# A minibinder for a DUF4298 domain-containing protein

The target is a DUF4298 domain-containing protein from Pasteurellaceae.

Target sequence: MQQKIQQAQDNYGRLLELQKKLAESLKDWQEAAKLAKELETFYQQPEWIELHDNSEKYTFDTKGNYSVLSEDAIWNALWEQKELAGEVADIAINILRNK

Starting binder: GYEQENEVLDTLKPVVATYRQVNRANFLTEKEIKKLLRHQRKDPKGQKAIKKLKAIVATYQARLAVLRAIMQALINRYLEARAERLAEEAARNN

In silico complex, binder last:
């Protein structure tokens, strides 16, 4: 009895901690969606192929990331964003579903 | 109870799954178009393939737009069912 109460208290505290992180991450989701849209527009412009083909002409700071002029960097990021969104949707539906 | 909410969620789940499948197909098709544009854009066979794939992408985009509208409608129905359930519970508790 006493041990079940302590476990519930500990579970409650952990849930509150996780809820704070999830709530803050919603802002990150919104910012990521905006960035993905901007990158998609950049990636899909007709001029991108010329930028890619002549990428050695351009010098810029990648800050440790792959170049946005590389073949797949933006495509991989856009794909990953959609995959993460799908996974979150599945988890959210399961949480909302009552049995 | 939860019957209306669960029915909406049970309908929403396969719609989300379909959206994900069509979106993946669209992404892969657009990648193929980009590849052809880099390697074969001046080749008549490449130009024909690009035109065909762009028509397929247009079809996927139309399906995605319909699926997004359906998902939004189902989300709204879920919120309405939830609000109705909560109002019923409040009335029973006086």
């Amino acid at each position: 009895m006493q041990q079940k109460i302590q476990q519930a208290q500990d579970n409650y505290g952990r849930l509150l901690e996780l809820q704070k992180k999830l709530a803050e991450s919603l802002k990150d989701w919104q910012e990521a969606a905006k960035l993905a849209k901007e990158l998609e527009t950049f990636y899909q412009q007709p001029e991108w192929i010329e930028l890619h083909d002549n990428s050695e002409k351009y010098t810029f700071d990648t800050k440790g990331n792959y170049s946005v002029l590389s073949e797949d960097a933006i495509w991989n990021a856009l794909w990953e964003q959609k995959e993460l969104a799908g996974e979150v949707a599945d988890i959210a539906i399961n949480i909302l579903r009552n049995k | 109870g939860y019957e209306q909410e669960n029915e909406v969620l049970d309908t929403l789940k396969p719609v989300v799954a379909t959206y994900r499948q069509v979106n993946r197909a669209n992404f892969l098709t657009e990648k193929e178009i980009k590849k052809l544009l880099r390697h074969q854009r001046k080749d008549p066979k490449g130009q024909k393939a690009i035109k065909k794939l762009k028509a397929i992408v247009a079809t996927y985009q139309a399906r995605l737009a319909v699926l997004r509208a359906i998902m939004q409608a189902l989300i709204n129905r879920y919120l309405e069912a939830r609000a109705e359930r909560l109002a019923e519970e409040a009335a029973r508790n006086n």

All structures and binding effects described here are computed, not measured.

## The middle of the binder's first helix

Step 1, V16Y, replaces a binder valine that only grazes target Ala89, Asp90 and Ile93. The swap is predicted to impair binding and is dropped. Tyr16 merely brushes target Gly86, while binder Arg20 and Asn23 lose contacts, suggesting that the ring fits poorly here.

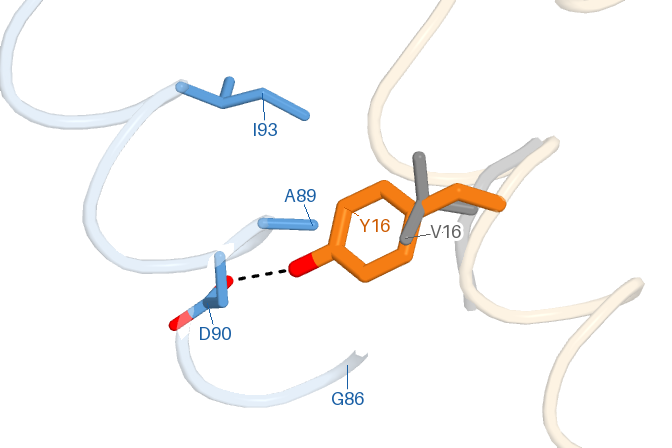
V16Y, with the old side chain in gray, the new one in orange, and target Gly86, Ala89, Asp90 and Ile93 in blue. Each close-up shows one of several predicted models, with close polar atoms joined by dashes; only those that persist from model to model count as bonds in the text.

Step 2, N23D, alters an asparagine resting against target Lys82. This is expected to help, and the variant becomes the best design so far. Asp23 keeps the packing and adds a salt bridge to that lysine, which probably outweighs the bridge lost between binder Arg20 and target Asp90.

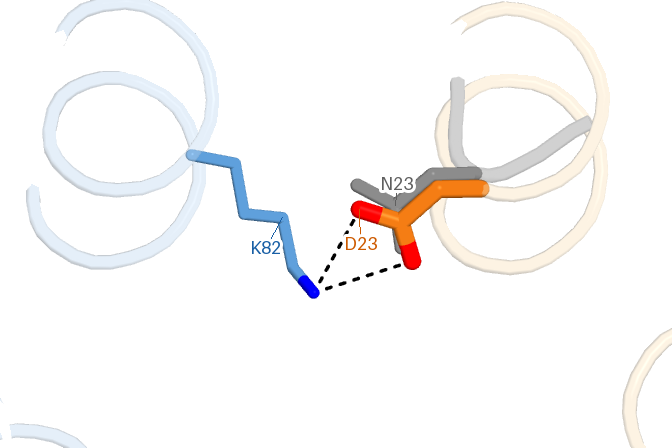
N23D beside target Lys82.

In step 3, R20E reverses the charge of an arginine that pairs with target Glu83 and lies against Gly86. The result is computed to be unfavorable, so Arg20 stays. Glu20 loses the salt bridge and hardly reaches the glycine; the target's nearby acidic side chains likely repel it.

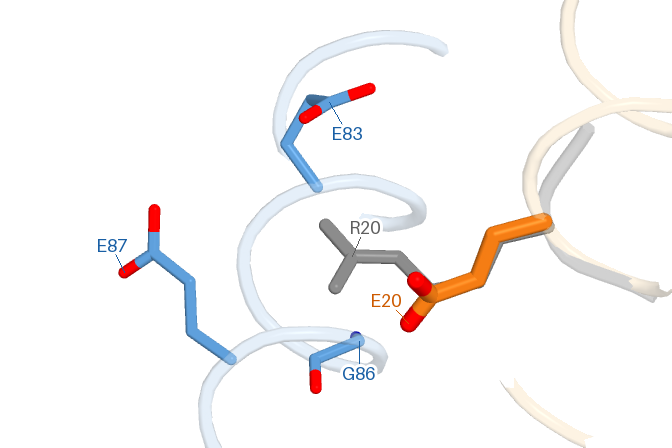
R20E with target Glu83, Gly86 and Glu87.

Step 4 is F27L. Binder Phe27 nestles among target Trp75, Leu78, Trp79 and Lys82, with a backbone hydrogen bond to Trp75. The swap is predicted to be harmless but is not adopted. Leucine keeps all these contacts except the one with Leu78, so an aromatic ring seems dispensable.

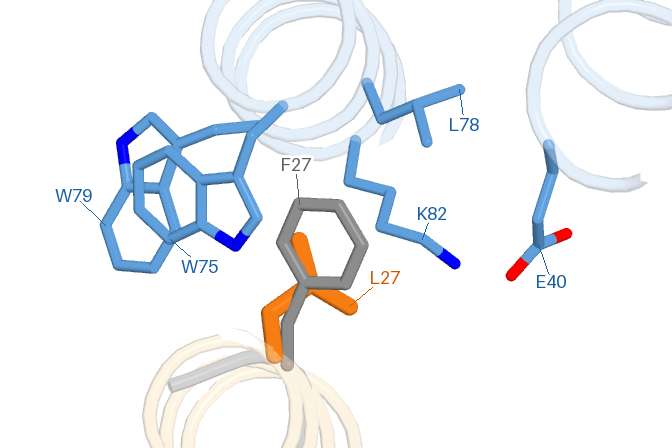
F27L among target Trp75, Leu78, Trp79 and Lys82.

## Around target Tyr43 and Trp75

Step 5 is D10Y+K34E. Binder Asp10 forms a salt bridge with target Arg97, while Lys34 lies against target Tyr43 and Trp48 and hydrogen-bonds to the tyrosine's backbone. The pair is expected to hurt badly and is discarded. Tyr10 touches the arginine without a salt bridge, and Glu34 loses the hydrogen bond and most of the packing. Either swap could be responsible.

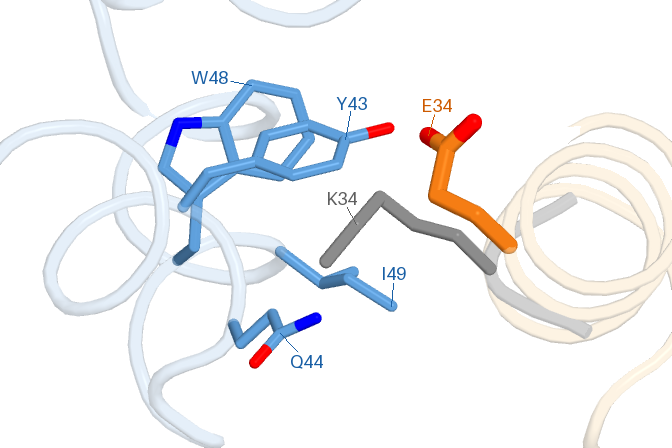
K34E with target Tyr43, Trp48 and Ile49.

Step 6, F27E, replaces the binder phenylalanine lying among target Trp75, Leu78, Trp79 and Lys82. It is predicted to impair binding severely and is rejected. The complex cannot be modelled reliably, so the new contacts are unknown. Burying a charge in this largely nonpolar patch is probably too costly.

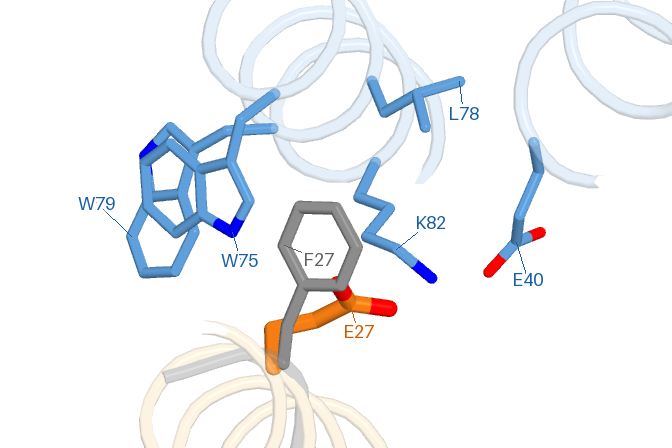
F27E laid onto the earlier design's pose, with target Trp75, Leu78, Trp79 and Lys82.

In step 7, K31R changes a lysine that pairs with target Asp72 and leans on Trp75. Predicted binding is about the same, and Lys31 remains. Arginine makes both contacts, as suits another long, positive side chain. Binder Phe27 loses its backbone hydrogen bond at no apparent cost.

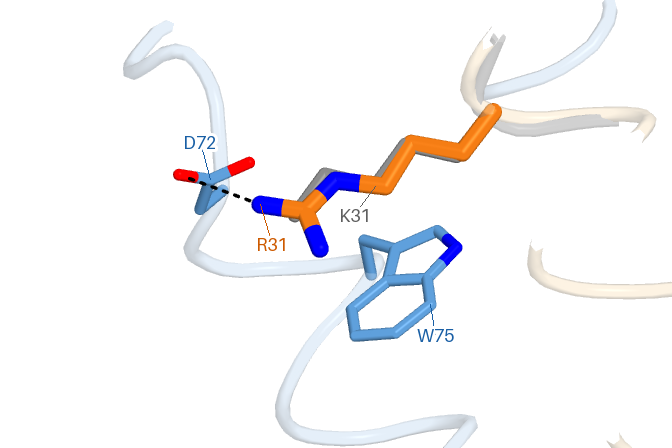
K31R beside target Asp72 and Trp75.

Step 8, K13T+K31M, changes that same lysine along with binder Lys13, which hydrogen-bonds to target Asn94. The combination is predicted to be harmful and is set aside. Thr13 bonds to target Arg97 instead, and Met31 still touches target Trp75 but cannot pair with Asp72. The lost polar contacts may matter, though this step cannot separate them.

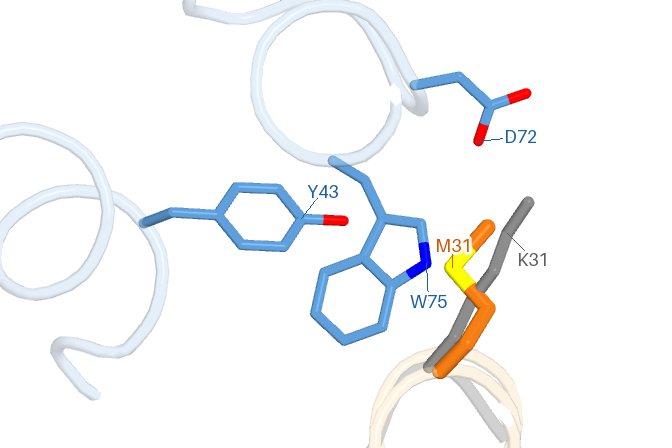
K31M with target Tyr43, Asp72 and Trp75.

Step 9 is R24H+K34F. Binder Arg24 rests on target Trp79 and pairs with Glu83, while Lys34 holds target Tyr43 and Trp48. Together the swaps are computed to be unfavorable, and neither is kept. His24 retains only the tryptophan contact, Phe34 meets target Trp48 and Trp75 but leaves Tyr43, and binder Phe27 loses part of its packing. The new contacts apparently fail to repay these losses.

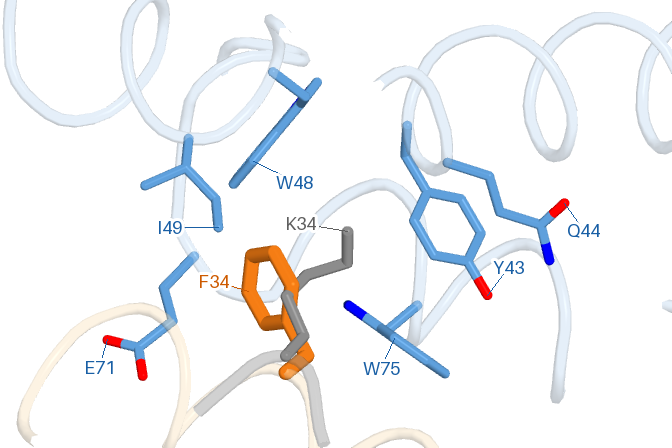
K34F among target Tyr43, Trp48 and Trp75.

Step 10, E30Y, removes a binder glutamate close to the like charge of target Glu40. The effect is computed to be neutral, so Glu30 stays. Tyr30 settles against target Tyr43 and Gln44; the contacts do not explain why this brings no gain.

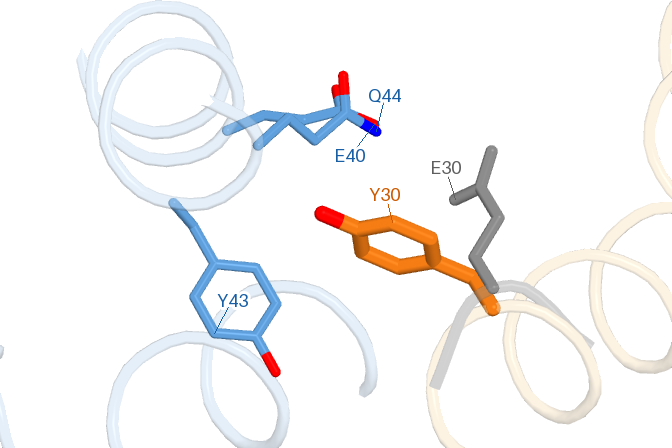
E30Y near target Glu40, Tyr43 and Gln44.

In step 11, K34D replaces only the binder lysine that contacts target Tyr43 and Trp48. This is expected to hurt and is not retained. Asp34 hydrogen-bonds to the tyrosine but loses the packing on both aromatic residues, suggesting that lysine's length, and perhaps its charge, matters.

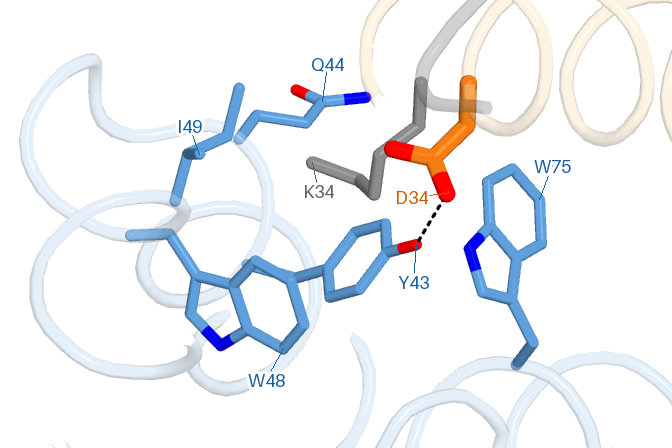
K34D with target Tyr43, Gln44 and Trp48.

Step 12 applies K31M alone to the lysine touching target Asp72 and Trp75. The swap is predicted to impair binding and is dropped. Met31 keeps the packing without the salt bridge, and binder Phe27 loses its backbone hydrogen bond. Since K31R also loses that hydrogen bond, the missing charge is the likelier cause, and it may account for step 8 too.

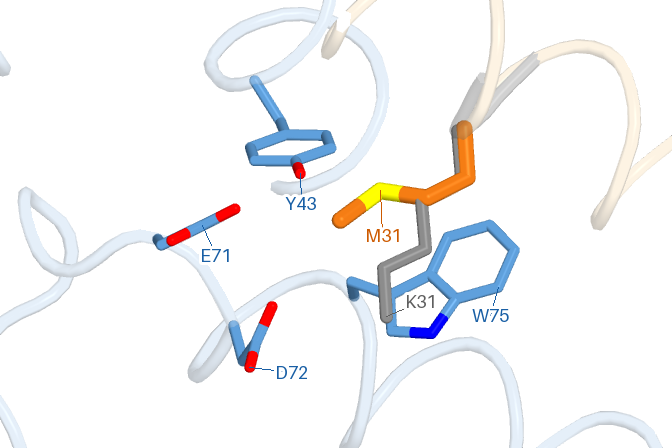
K31M beside target Glu71, Asp72 and Trp75.

## The rim of the interface

Step 13, G46A, changes a glycine in the binder's second helix that has no lasting target contact. Binding is predicted to be essentially unchanged, and the swap is left out. Ala46 also stays clear of the target, and a new salt bridge between binder Arg41 and target Asp53 brings no evident benefit.

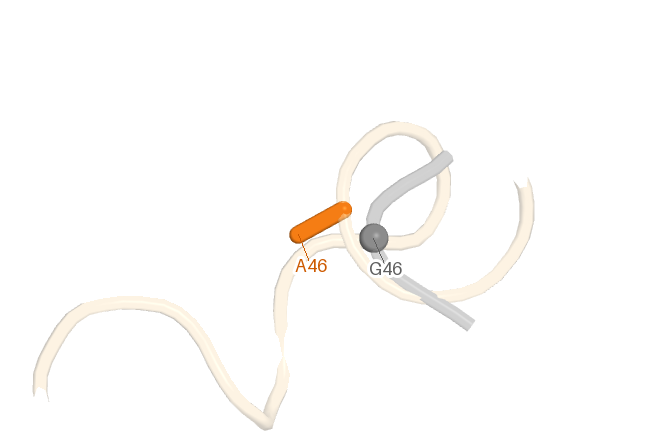
G46A, with no target residue close enough to draw.

Step 14, Y2S, trims a tyrosine near the binder's amino terminus that rests on target Asn98. It is predicted to be harmless, though the best design so far keeps Tyr2. Ser2 makes no stable contact, so packing at this tip probably contributes little.

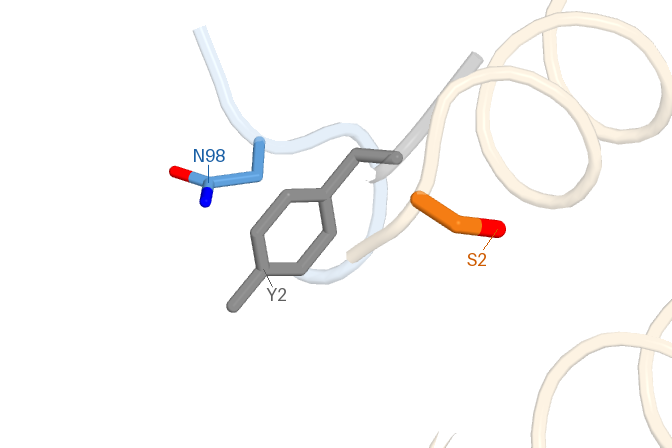
Y2S near target Asn98.

## Along the length of the binder's first helix

Step 15 is V16L+F27M. Binder Val16 skims target Ala89 and Ile93, while Phe27 occupies the patch around target Trp75 and Trp79. The pair is predicted to improve binding, and both swaps are carried forward. Leu16 packs against target Ala89 and Asp90, Met27 preserves the phenylalanine's contacts, and binder Arg20 gains a hydrogen bond to the backbone of target Gly86. Better filling at position 16 is plausible, but neither swap is tested alone.

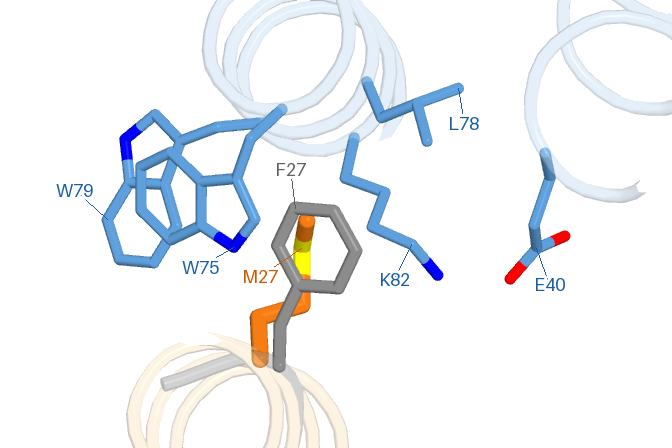
F27M among target Trp75, Leu78, Trp79 and Lys82.

In step 16, R38I replaces an arginine that touches target Ile49, hydrogen-bonds to His52 and forms a salt bridge with Glu71. The swap is computed to be favorable and joins the best design so far. Ile38 packs against target Trp48, His52 and Glu71. Binder His39 now hydrogen-bonds to target Glu71, and binder Arg41 reaches target Ile49. These gains seem to outweigh the lost polar contacts, including the bridge from binder Lys31 to target Asp72.

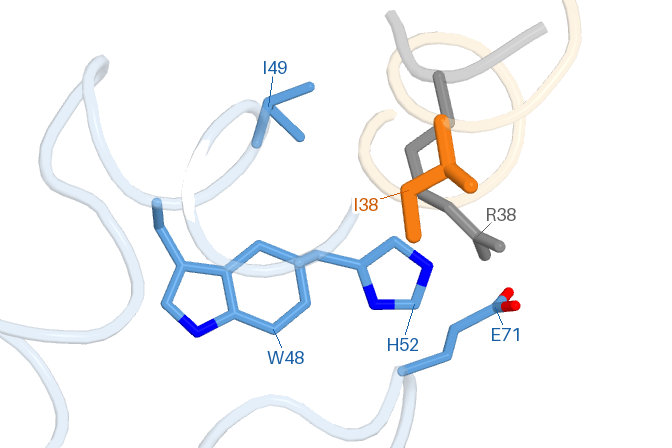
R38I with target Trp48, Ile49, His52 and Glu71.

Step 17 is L9F+L12A. Both binder leucines touch target Ile93, and Leu9 also meets target Leu96 and Arg97. The pair is expected to make little difference and is not adopted. Phe9 keeps the same partners, Ala12 scarcely reaches the isoleucine, and binder Tyr78 leaves target Leu96. New packing of binder Lys13 on target Ile93 may compensate.

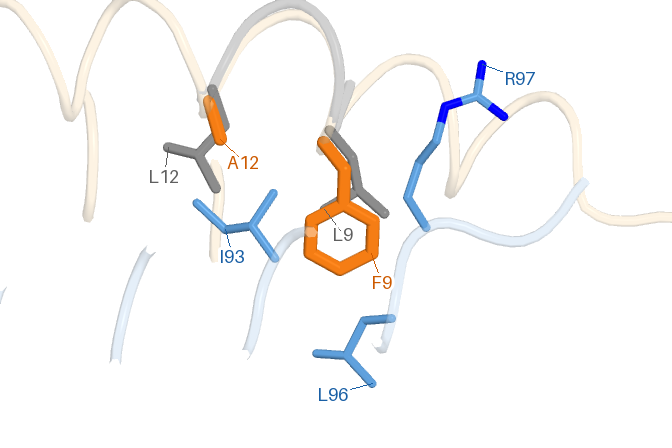
L9F+L12A with target Ile93, Leu96 and Arg97.

## The whole interface

The best design overall carries V16L+N23D+F27M+R38I. Its interface is modelled with confidence, and the combination is predicted to improve binding greatly over the start.

Its sequence: GYEQENEVLDTLKPVLATYRQVDRANMLTEKEIKKLLIHQRKDPKGQKAIKKLKAIVATYQARLAVLRAIMQALINRYLEARAERLAEEAARNN

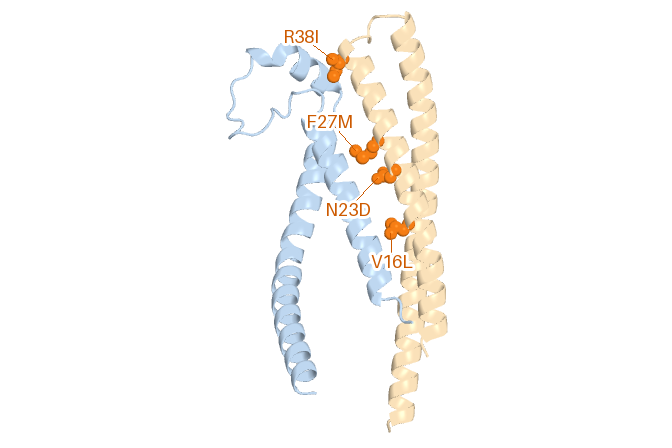
The final complex, with the target in pale blue, the binder in pale orange, and side chains that differ from the start as orange spheres.

The predictions favor a long binder helix that matches the target's nonpolar patches and complements its charges. Binder position 27 needs a hydrophobic side chain against target Trp75 and Trp79, and phenylalanine, leucine and methionine all serve. Isoleucine suits position 38, near target Trp48, and leucine suits position 16, at least alongside Met27.

Among charged binder residues, the models favor Asp23 opposite target Lys82, Arg20 opposite target Glu83, and Lys34 along target Tyr43 and Trp48. Lysine or arginine is preferred at position 31, although its salt bridge is absent from the final design. Binder Asp10, Lys13 and Arg24 are reasonable to keep, but the evidence comes only from paired swaps. The choices predicted to weaken binding are acidic residues at binder positions 20, 27 and 34, tyrosine at 16, and methionine at 31.